# A nanobody interface on a Halobacteriovoraceae peptidase-domain protein

Target, a peptidase S24/S26A/S26B/S26C domain-containing protein from a Halobacteriovoraceae bacterium: MKITKEEFNKIKSNFKKPRQVKILTGSMDPFIKAGDRVTIRPFNSEDLKEFDTIVFWQDDKLICHFLYKKEVRSDSLVYHTKGLNSKELDSPVNEEQILGVVTAPTLPSWKKFLMRFIF

Starting nanobody (VHH): EVQLVESGGGLVQPGGSLRLSCAASGRTFSRYDFGWFRQAPGKGRELVASISHDGRIIYYPDSVEGRFTISRDNAKRMVYLQMNSLRAEDTAVYYCAARIADDIYDPKIYWGQGTQVTVSS

The predicted pose of the binder on its target:
């Protein structure tokens, strides 16, 4: 499903409370499968941590991937994301592209610990 | 940055034991998560043990659980791998690995040079 930048900006500006969204791809399988519904909350840039799962707009679609790395550029943050099944990072994500943070399902702390060595 | 030097590898008979040591130098030891990896000829690196910076999370894969024990000594800046009931399939080069816990700005893994473990009659 194609989402224009204008449509995304409207969706983001209206997103004030947690809601469920349906994930259409398998890039996070088996953690999140195609067809799964996930709960997301509005984005706050100061709260993001390693291997949080975020939903962001890129290439006319919403993408649900892990946060891998933050990078400071002048006075702004650039976010580097990666799918569970990907060998490469996604194209960099600016704050304005981020819709929200997945709050269900979540990875337990021990899995995040393990992923630091193997992902 | 941290530098890692493994020691304690060698030749051992099946059923025997070895203790590997990893000396860590450089920045604050207590901020690092540590792991032991191994690599047999023609295979990729395999995680065989890991321990969190505070020692509260420890992981072993099924292939070594019950036989291998990871530990850390913050005062001596050492990480250990006690390997018991060794089998021929444990033959590999063993690497110590370190990563600063929860550092989303620099998710770099530091590696040692490796130490050879050979399990043979």

The site has two parts. A helical stretch of the target presents W110, F113, L114, R116, F117 and I118 to the binder's CDR1, CDR2, framework and part of CDR3. Beside it, target loop residues K49 and E50 and strand residues L67 to V72 meet CDR3. Numbering is sequential along each chain and follows no antibody scheme.

All structures and outcomes here come from computer prediction, not from measurement. Each design makes replacements in the working design, the best binder so far, and is carried forward only if it compares favorably.

## The CDR3 loop and CDR2

Design 1 is D103G, at a CDR3 aspartate that only grazes target E50. The replacement is predicted to make the binder bind better, and this becomes the working design. Glycine still makes little contact with E50, and binder D102 loses its salt bridge to target R116. The gain may come from removing a negative charge near E50, or from letting the loop bend more freely.

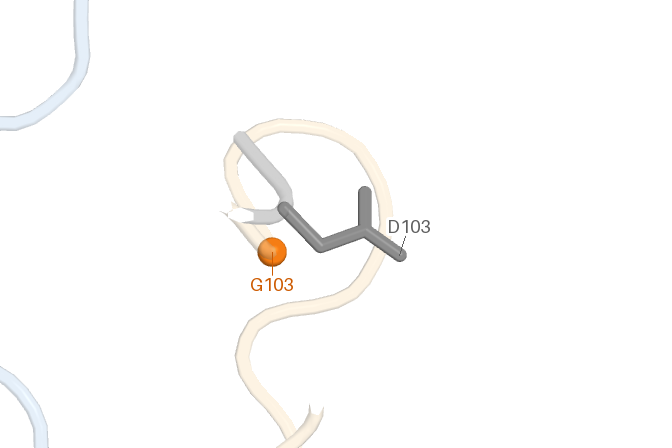
Close-up of D103G, with no target residue near enough to draw; close-ups show old side chains in gray, new ones in orange and target residues in blue. The close-ups each come from a single predicted structure, whose polar contacts are dashed; the discussion ignores those that don't recur across predictions.

Design 2 is S52P+P107G. S52 in CDR2 rests on target F113, and P107 in CDR3 lies against target Y68 and K69. After these replacements, the modelled binder holds on far more loosely than the working design. No reliable pose emerges. Proline may distort CDR2, while glycine removes a ring that both packs and stiffens CDR3; either could be responsible.

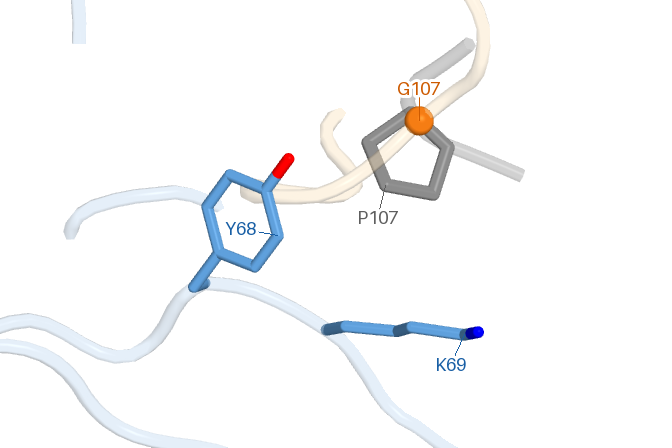
Close-up of P107G with target Y68 and K69.

Design 3 is I57V+I104F. I57 in CDR2 contacts target S109, W110 and F113. I104 in CDR3 nestles among target K49, E50, L67, K69 and K70, and forms a backbone-to-backbone hydrogen bond with K70. The variant is expected to lose affinity. Valine no longer reaches S109, while phenylalanine keeps the hydrogen bond and adds target Y68 and Y79. The shorter valine or an awkward fit of the ring may outweigh those additions.

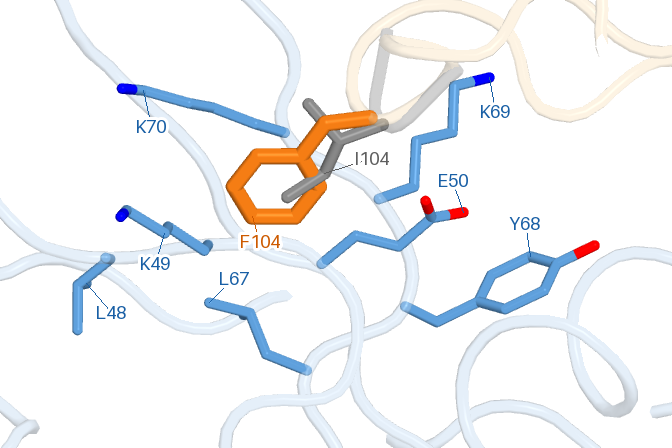
Close-up of I104F with target L48 to E50 and L67 to K70.

Design 4 is D102Y+Y105S, both in CDR3. D102 sits near the like charge of target E50, and Y105 lies on target K70 and L77. For this variant, the computed interface binds much worse, and the binder has no dependable placement. Any relief from removing the acid is plausibly outweighed by losing the ring at 105 or crowding the loop at 102.

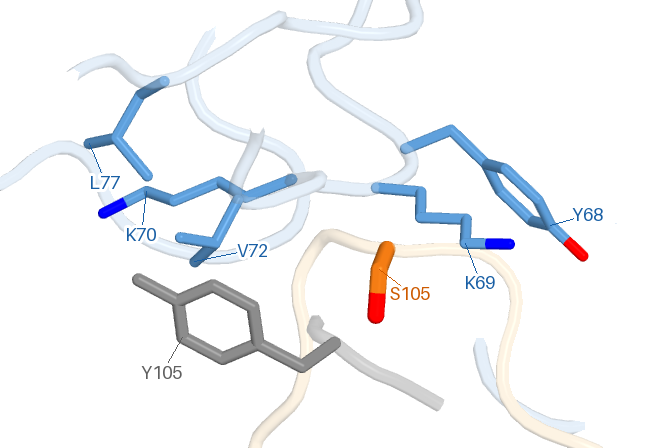
Close-up of Y105S with target Y68, K69, K70, V72 and L77.

## Along the target helix and strand

Design 5 is I57W+Y59Q, both in CDR2. I57 covers target S109, W110 and F113, and Y59 leans on target W110 and L114. The pair is likely a setback. Tryptophan keeps the isoleucine's partners, glutamine exchanges L114 for F113, and binder R99 gains a hydrogen bond to the backbone of target R116. Polar glutamine may cover this greasy surface poorly, though the bulk at 57 could also be the cause.

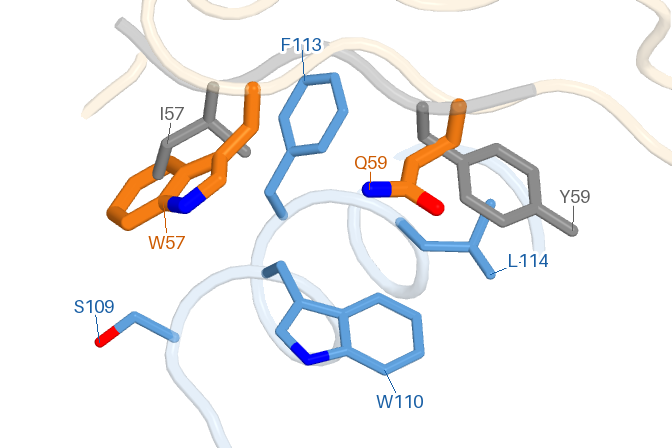
Close-up of I57W+Y59Q with target S109, W110, F113 and L114.

Design 6 is G35M+A101D. G35 in CDR1 just brushes target F117, and A101 in CDR3 just brushes target R116. Benchmarked against the working design, the variant ranks far lower for predicted binding. The model cannot place it with confidence. Methionine may fill space that F117 needs, or aspartate may disturb a loop that already carries an acid at 102.

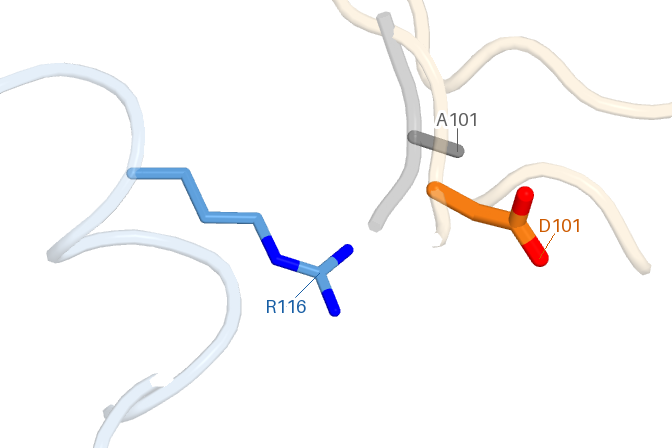
Close-up of A101D with target R116.

Design 7 is I104L, at the isoleucine that contacts target K49, E50, L67, K69 and K70. The replacement makes the binder bind worse in the model. Leucine keeps all these partners and the backbone bond to K70, and binder G103 even gains a backbone hydrogen bond to E50. The contacts do not explain the loss. Isoleucine's branching close to the backbone may suit the strand-like pairing, which would also fit the result with phenylalanine.

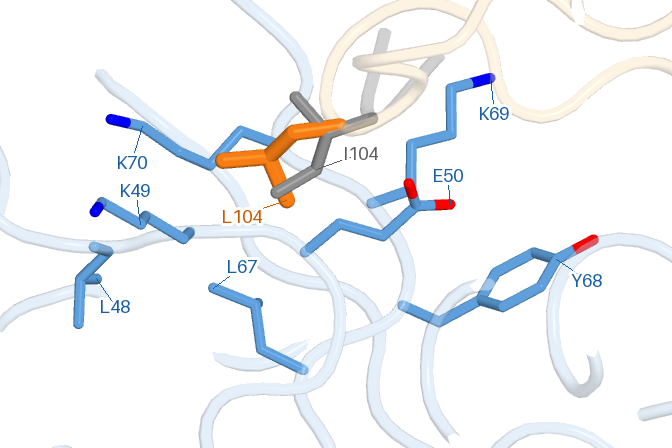
Close-up of I104L with target L48 to E50 and L67 to K70.

## Around target E50 and R116

Design 8 is Y59P+R99W. Y59 touches target W110 and L114. R99 in CDR3 forms a salt bridge with target E50 and lies against target F117 and R116, despite sharing the latter's charge. After these replacements, the binder is predicted to hold on far more loosely. No credible pose is found. Tryptophan cannot form the salt bridge, and proline may disrupt the CDR2 strand, so both are suspects.

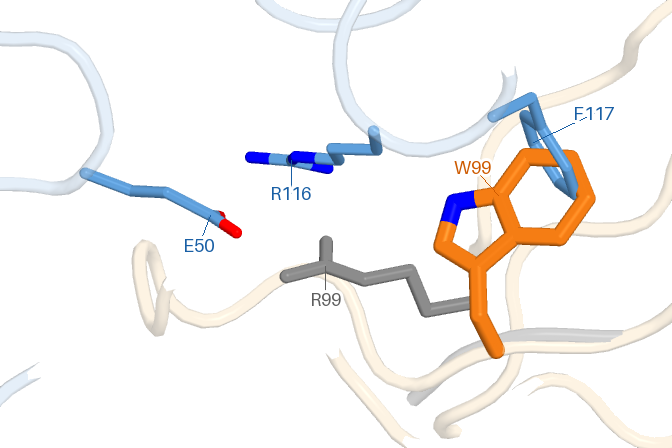
Close-up of R99W with target E50, R116 and F117.

Design 9 is R99E+I109L. R99 pairs with target E50 near R116, and binder I109 in CDR3 rests on target F117. The variant is expected to lose a great deal of affinity, and its position on the target is unresolved. The charge reversal looks more disruptive than the exchange of similar hydrophobic residues, but this pair alone cannot separate them.

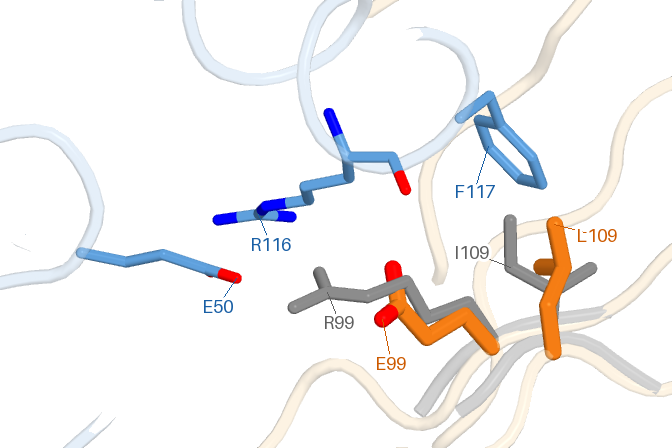
Close-up of R99E+I109L with target E50, R116 and F117.

Design 10 is S52F+G103R. S52 contacts target F113, and G103 lies at the edge of target E50. For this variant, the modelled interface binds much worse, with no trustworthy pose. Both replacements put a large side chain where a small one sat. Phenylalanine may collide with F113, or arginine may deny CDR3 a shape that glycine permits.

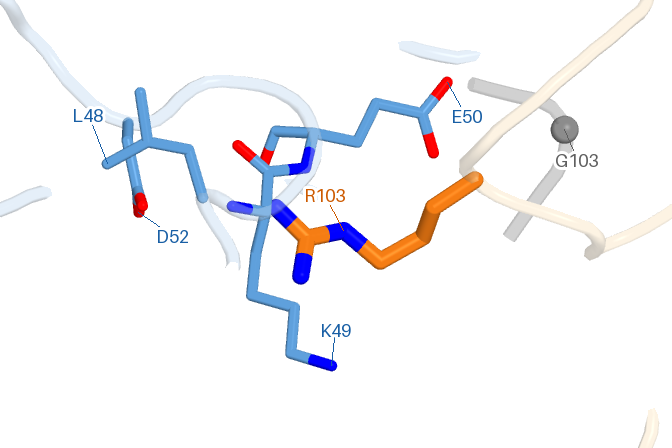
Close-up of G103R with target L48, K49, E50 and D52.

Design 11 is R99E alone, at the arginine between target E50 and R116. It is likely a major setback. The model again settles on no firm pose, so this replacement is enough to account for design 9. Glutamate could in principle pair with R116, but it turns attraction to E50 into repulsion, which appears to matter more.

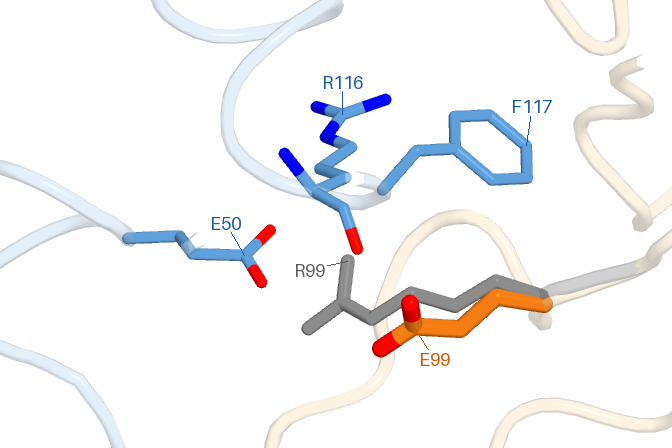
Close-up of R99E with target E50, R116 and F117.

Design 12 is R99I, replacing the same salt-bridging arginine with an uncharged residue. Against the working design, it ranks far lower for predicted binding and cannot be placed reliably. Isoleucine brings no repulsion, so the common loss with tryptophan, glutamate and isoleucine is probably the long, positive side chain that reaches target E50.

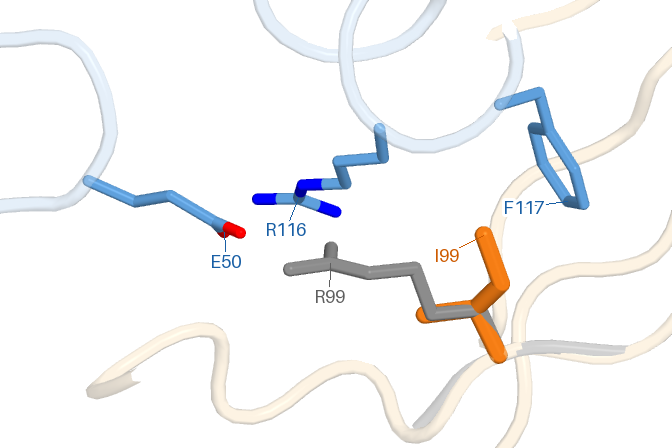
Close-up of R99I with target E50, R116 and F117.

## The helix face

Design 13 is I57M+K108R. I57 sits on target S109, W110 and F113, while K108 in CDR3 has no consistent contact with the target. The pair is predicted to make the binder bind better, and both replacements enter the working design. Methionine keeps the same partners, R108 makes no lasting contact, and binder R99 gains a hydrogen bond to the backbone of target R116. Flexible methionine may fit the helix better than valine, isoleucine or tryptophan, although an indirect effect of R108 is also possible.

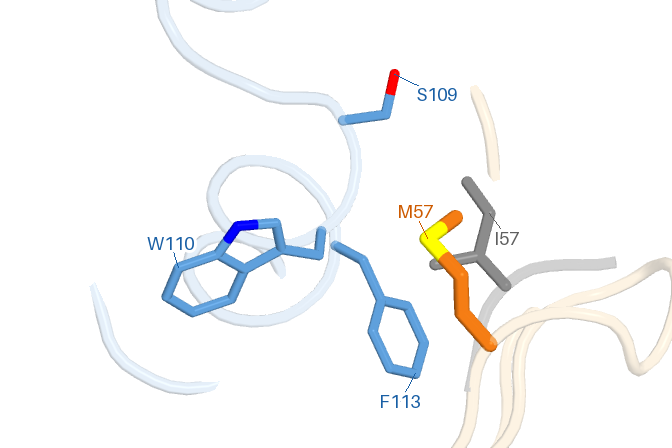
Close-up of I57M with target S109, W110 and F113.

Design 14 is D33E+I109L. D33 in CDR1 forms a salt bridge with target R116 and contacts target F113 and F117; binder I109 also touches F117. After these replacements, the modelled binder holds on more tightly, and this becomes the working design. Both new residues keep their partners, while binder R99 and A101 lose hydrogen bonds to R116, so the contacts offer no clear explanation. Glutamate's extra reach may ease the salt bridge, or leucine may sit better on F117.

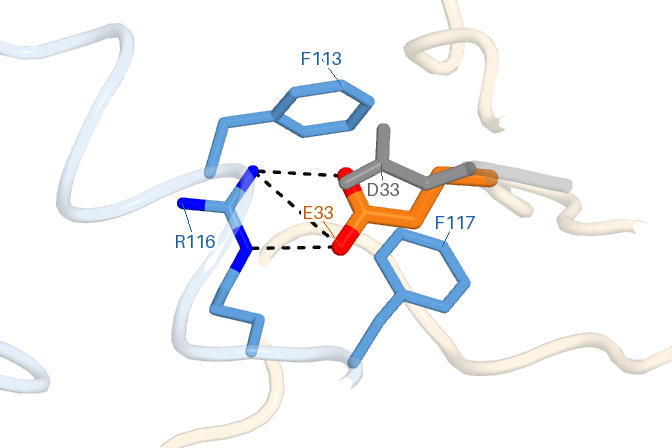
Close-up of D33E with target F113, R116 and F117.

## CDR3 and the surroundings of target F117

Design 15 is G103R+P107T. In the working design, G103 makes a backbone hydrogen bond to target E50, and P107 lies on target Y68 and K69. The variant is expected to lose much of its affinity. Arginine finds no stable partner, even with acidic E50 nearby, and threonine only skims E50, Y68 and K69. Glycine and proline probably shape the loop together, though neither loss is isolated here.

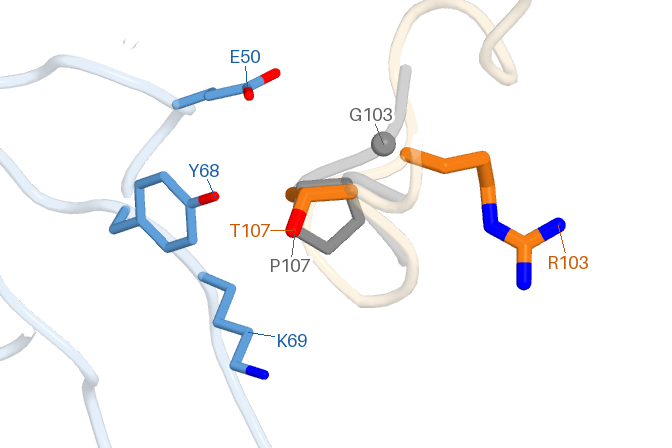
Close-up of G103R+P107T with target E50, Y68 and K69.

Design 16 is R99K+Y105K. R99 bridges to target E50 and rests on target R116, while Y105 covers target K70 and L77. For this variant, the computed interface binds far worse. K99 keeps the salt bridge and adds a hydrogen bond to the R116 backbone, but K105 makes only glancing contact with target K69 and K70. Losing a ring and placing a positive charge beside two lysines seems the likelier cause, although lysine at 99 may contribute.

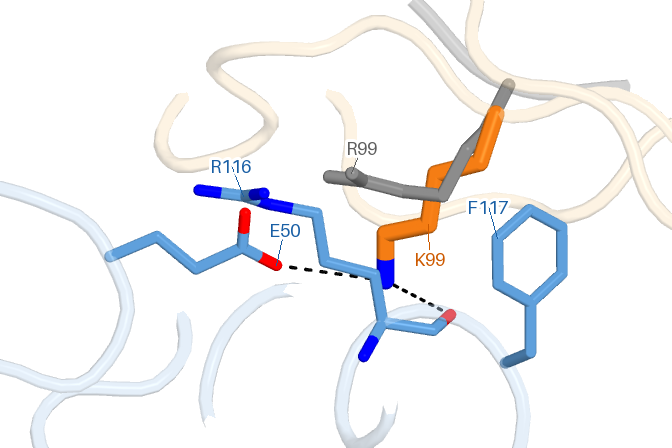
Close-up of R99K with target E50, R116 and F117.

Design 17 is F34L, at a CDR1 residue that hardly meets target F117. It is likely a setback. Leucine is just as marginal a contact, and binder G103 loses its backbone hydrogen bond to target E50. Phenylalanine may act indirectly, supporting the binder's loops from within the fold.

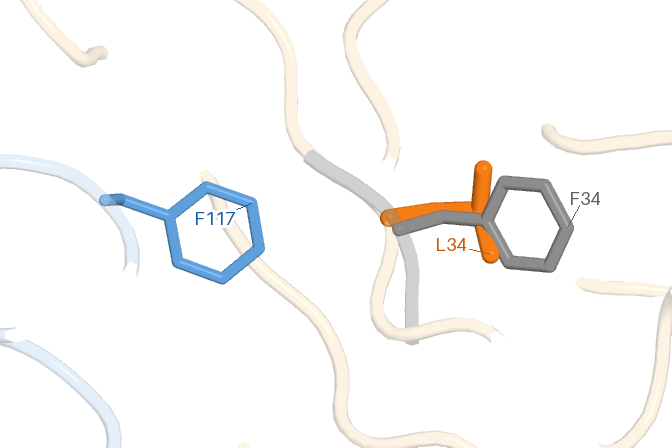
Close-up of F34L with target F117.

Design 18 is G35K, at the glycine on the fringe of target F117. Compared with the working design, it ranks far lower for predicted binding, and no convincing pose remains. Together with the methionine in design 6, this suggests that a long side chain here takes up the room F117 needs.

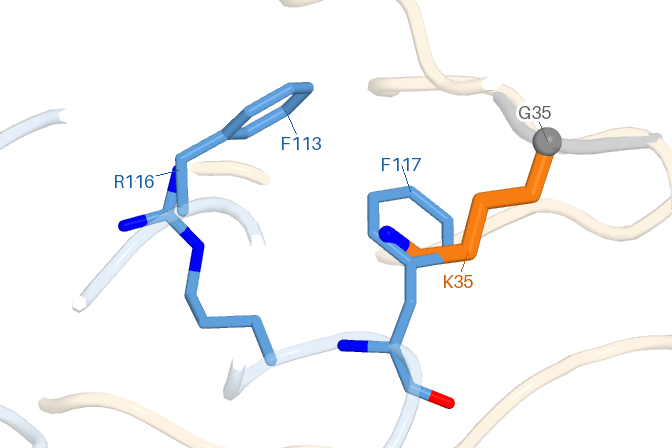
Close-up of G35K with target F113, R116 and F117.

Design 19 is Y59G+Y105L. Y59 contacts target L114, and Y105 contacts target K70 and L77. The pair is predicted to make the binder bind much worse. Glycine has no sustained contact, and leucine keeps K70 but loses L77. Each tyrosine probably supplies a broad surface that smaller residues cannot, though their shares of the loss are unknown.

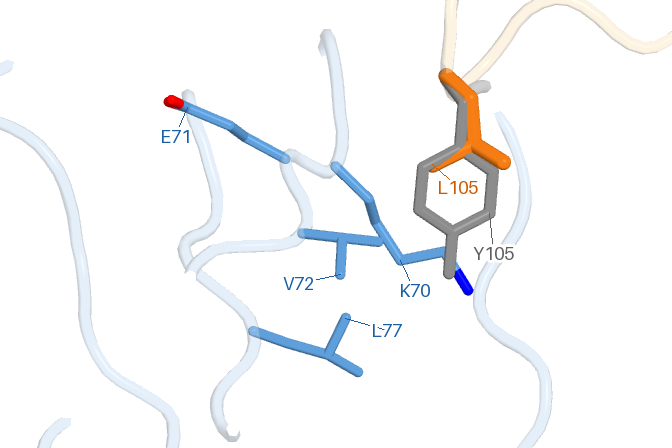
Close-up of Y105L with target K70, E71, V72 and L77.

## The resulting complex

The best binder overall is design 14, carrying D33E+I57M+D103G+K108R+I109L. Its interface is modelled with confidence, and its predicted binding is far better than that of the starting nanobody.

Final nanobody: EVQLVESGGGLVQPGGSLRLSCAASGRTFSRYEFGWFRQAPGKGRELVASISHDGRMIYYPDSVEGRFTISRDNAKRMVYLQMNSLRAEDTAVYYCAARIADGIYDPRLYWGQGTQVTVSS

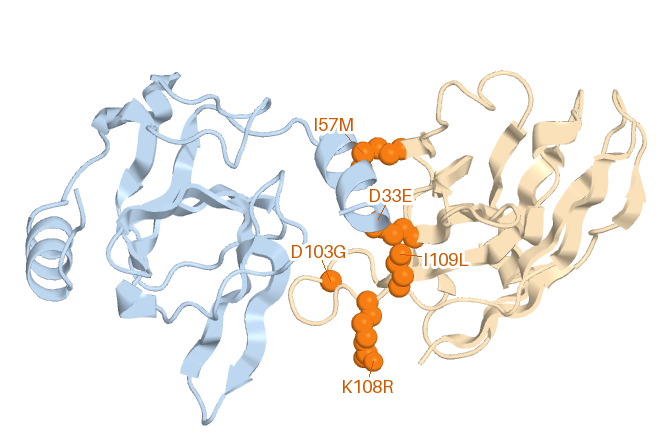
The whole final complex, with the target in pale blue, the binder in pale orange and side chains that differ from the start as orange spheres.

## What this target wants from a binder

On the helix, the predictions favor close, largely hydrophobic cover. Binder F37, L47, S50 and L109 surround target F117, with room left by G35. Binder S52 and M57 meet target F113, and Y59 covers target L114. An acid at binder position 33 pairs with target R116.

In CDR3, the predictions favor arginine at 99 to reach target E50, flexible glycine at 103, and isoleucine at 104, whose backbone pairs with target K70. Binder Y105 and P107 lay their rings along the target strand. Support for keeping S52, Y59, Y105 and P107 comes only from paired replacements, as does support for adopting E33, M57, R108 and L109.

The predictions argue against removing the positive charge at binder position 99, adding a long side chain at 35, or giving up either contacting tyrosine. Even conservative leucine replacements at 34 and 104 are disfavored, and extra contacts alone do not ensure better predicted binding.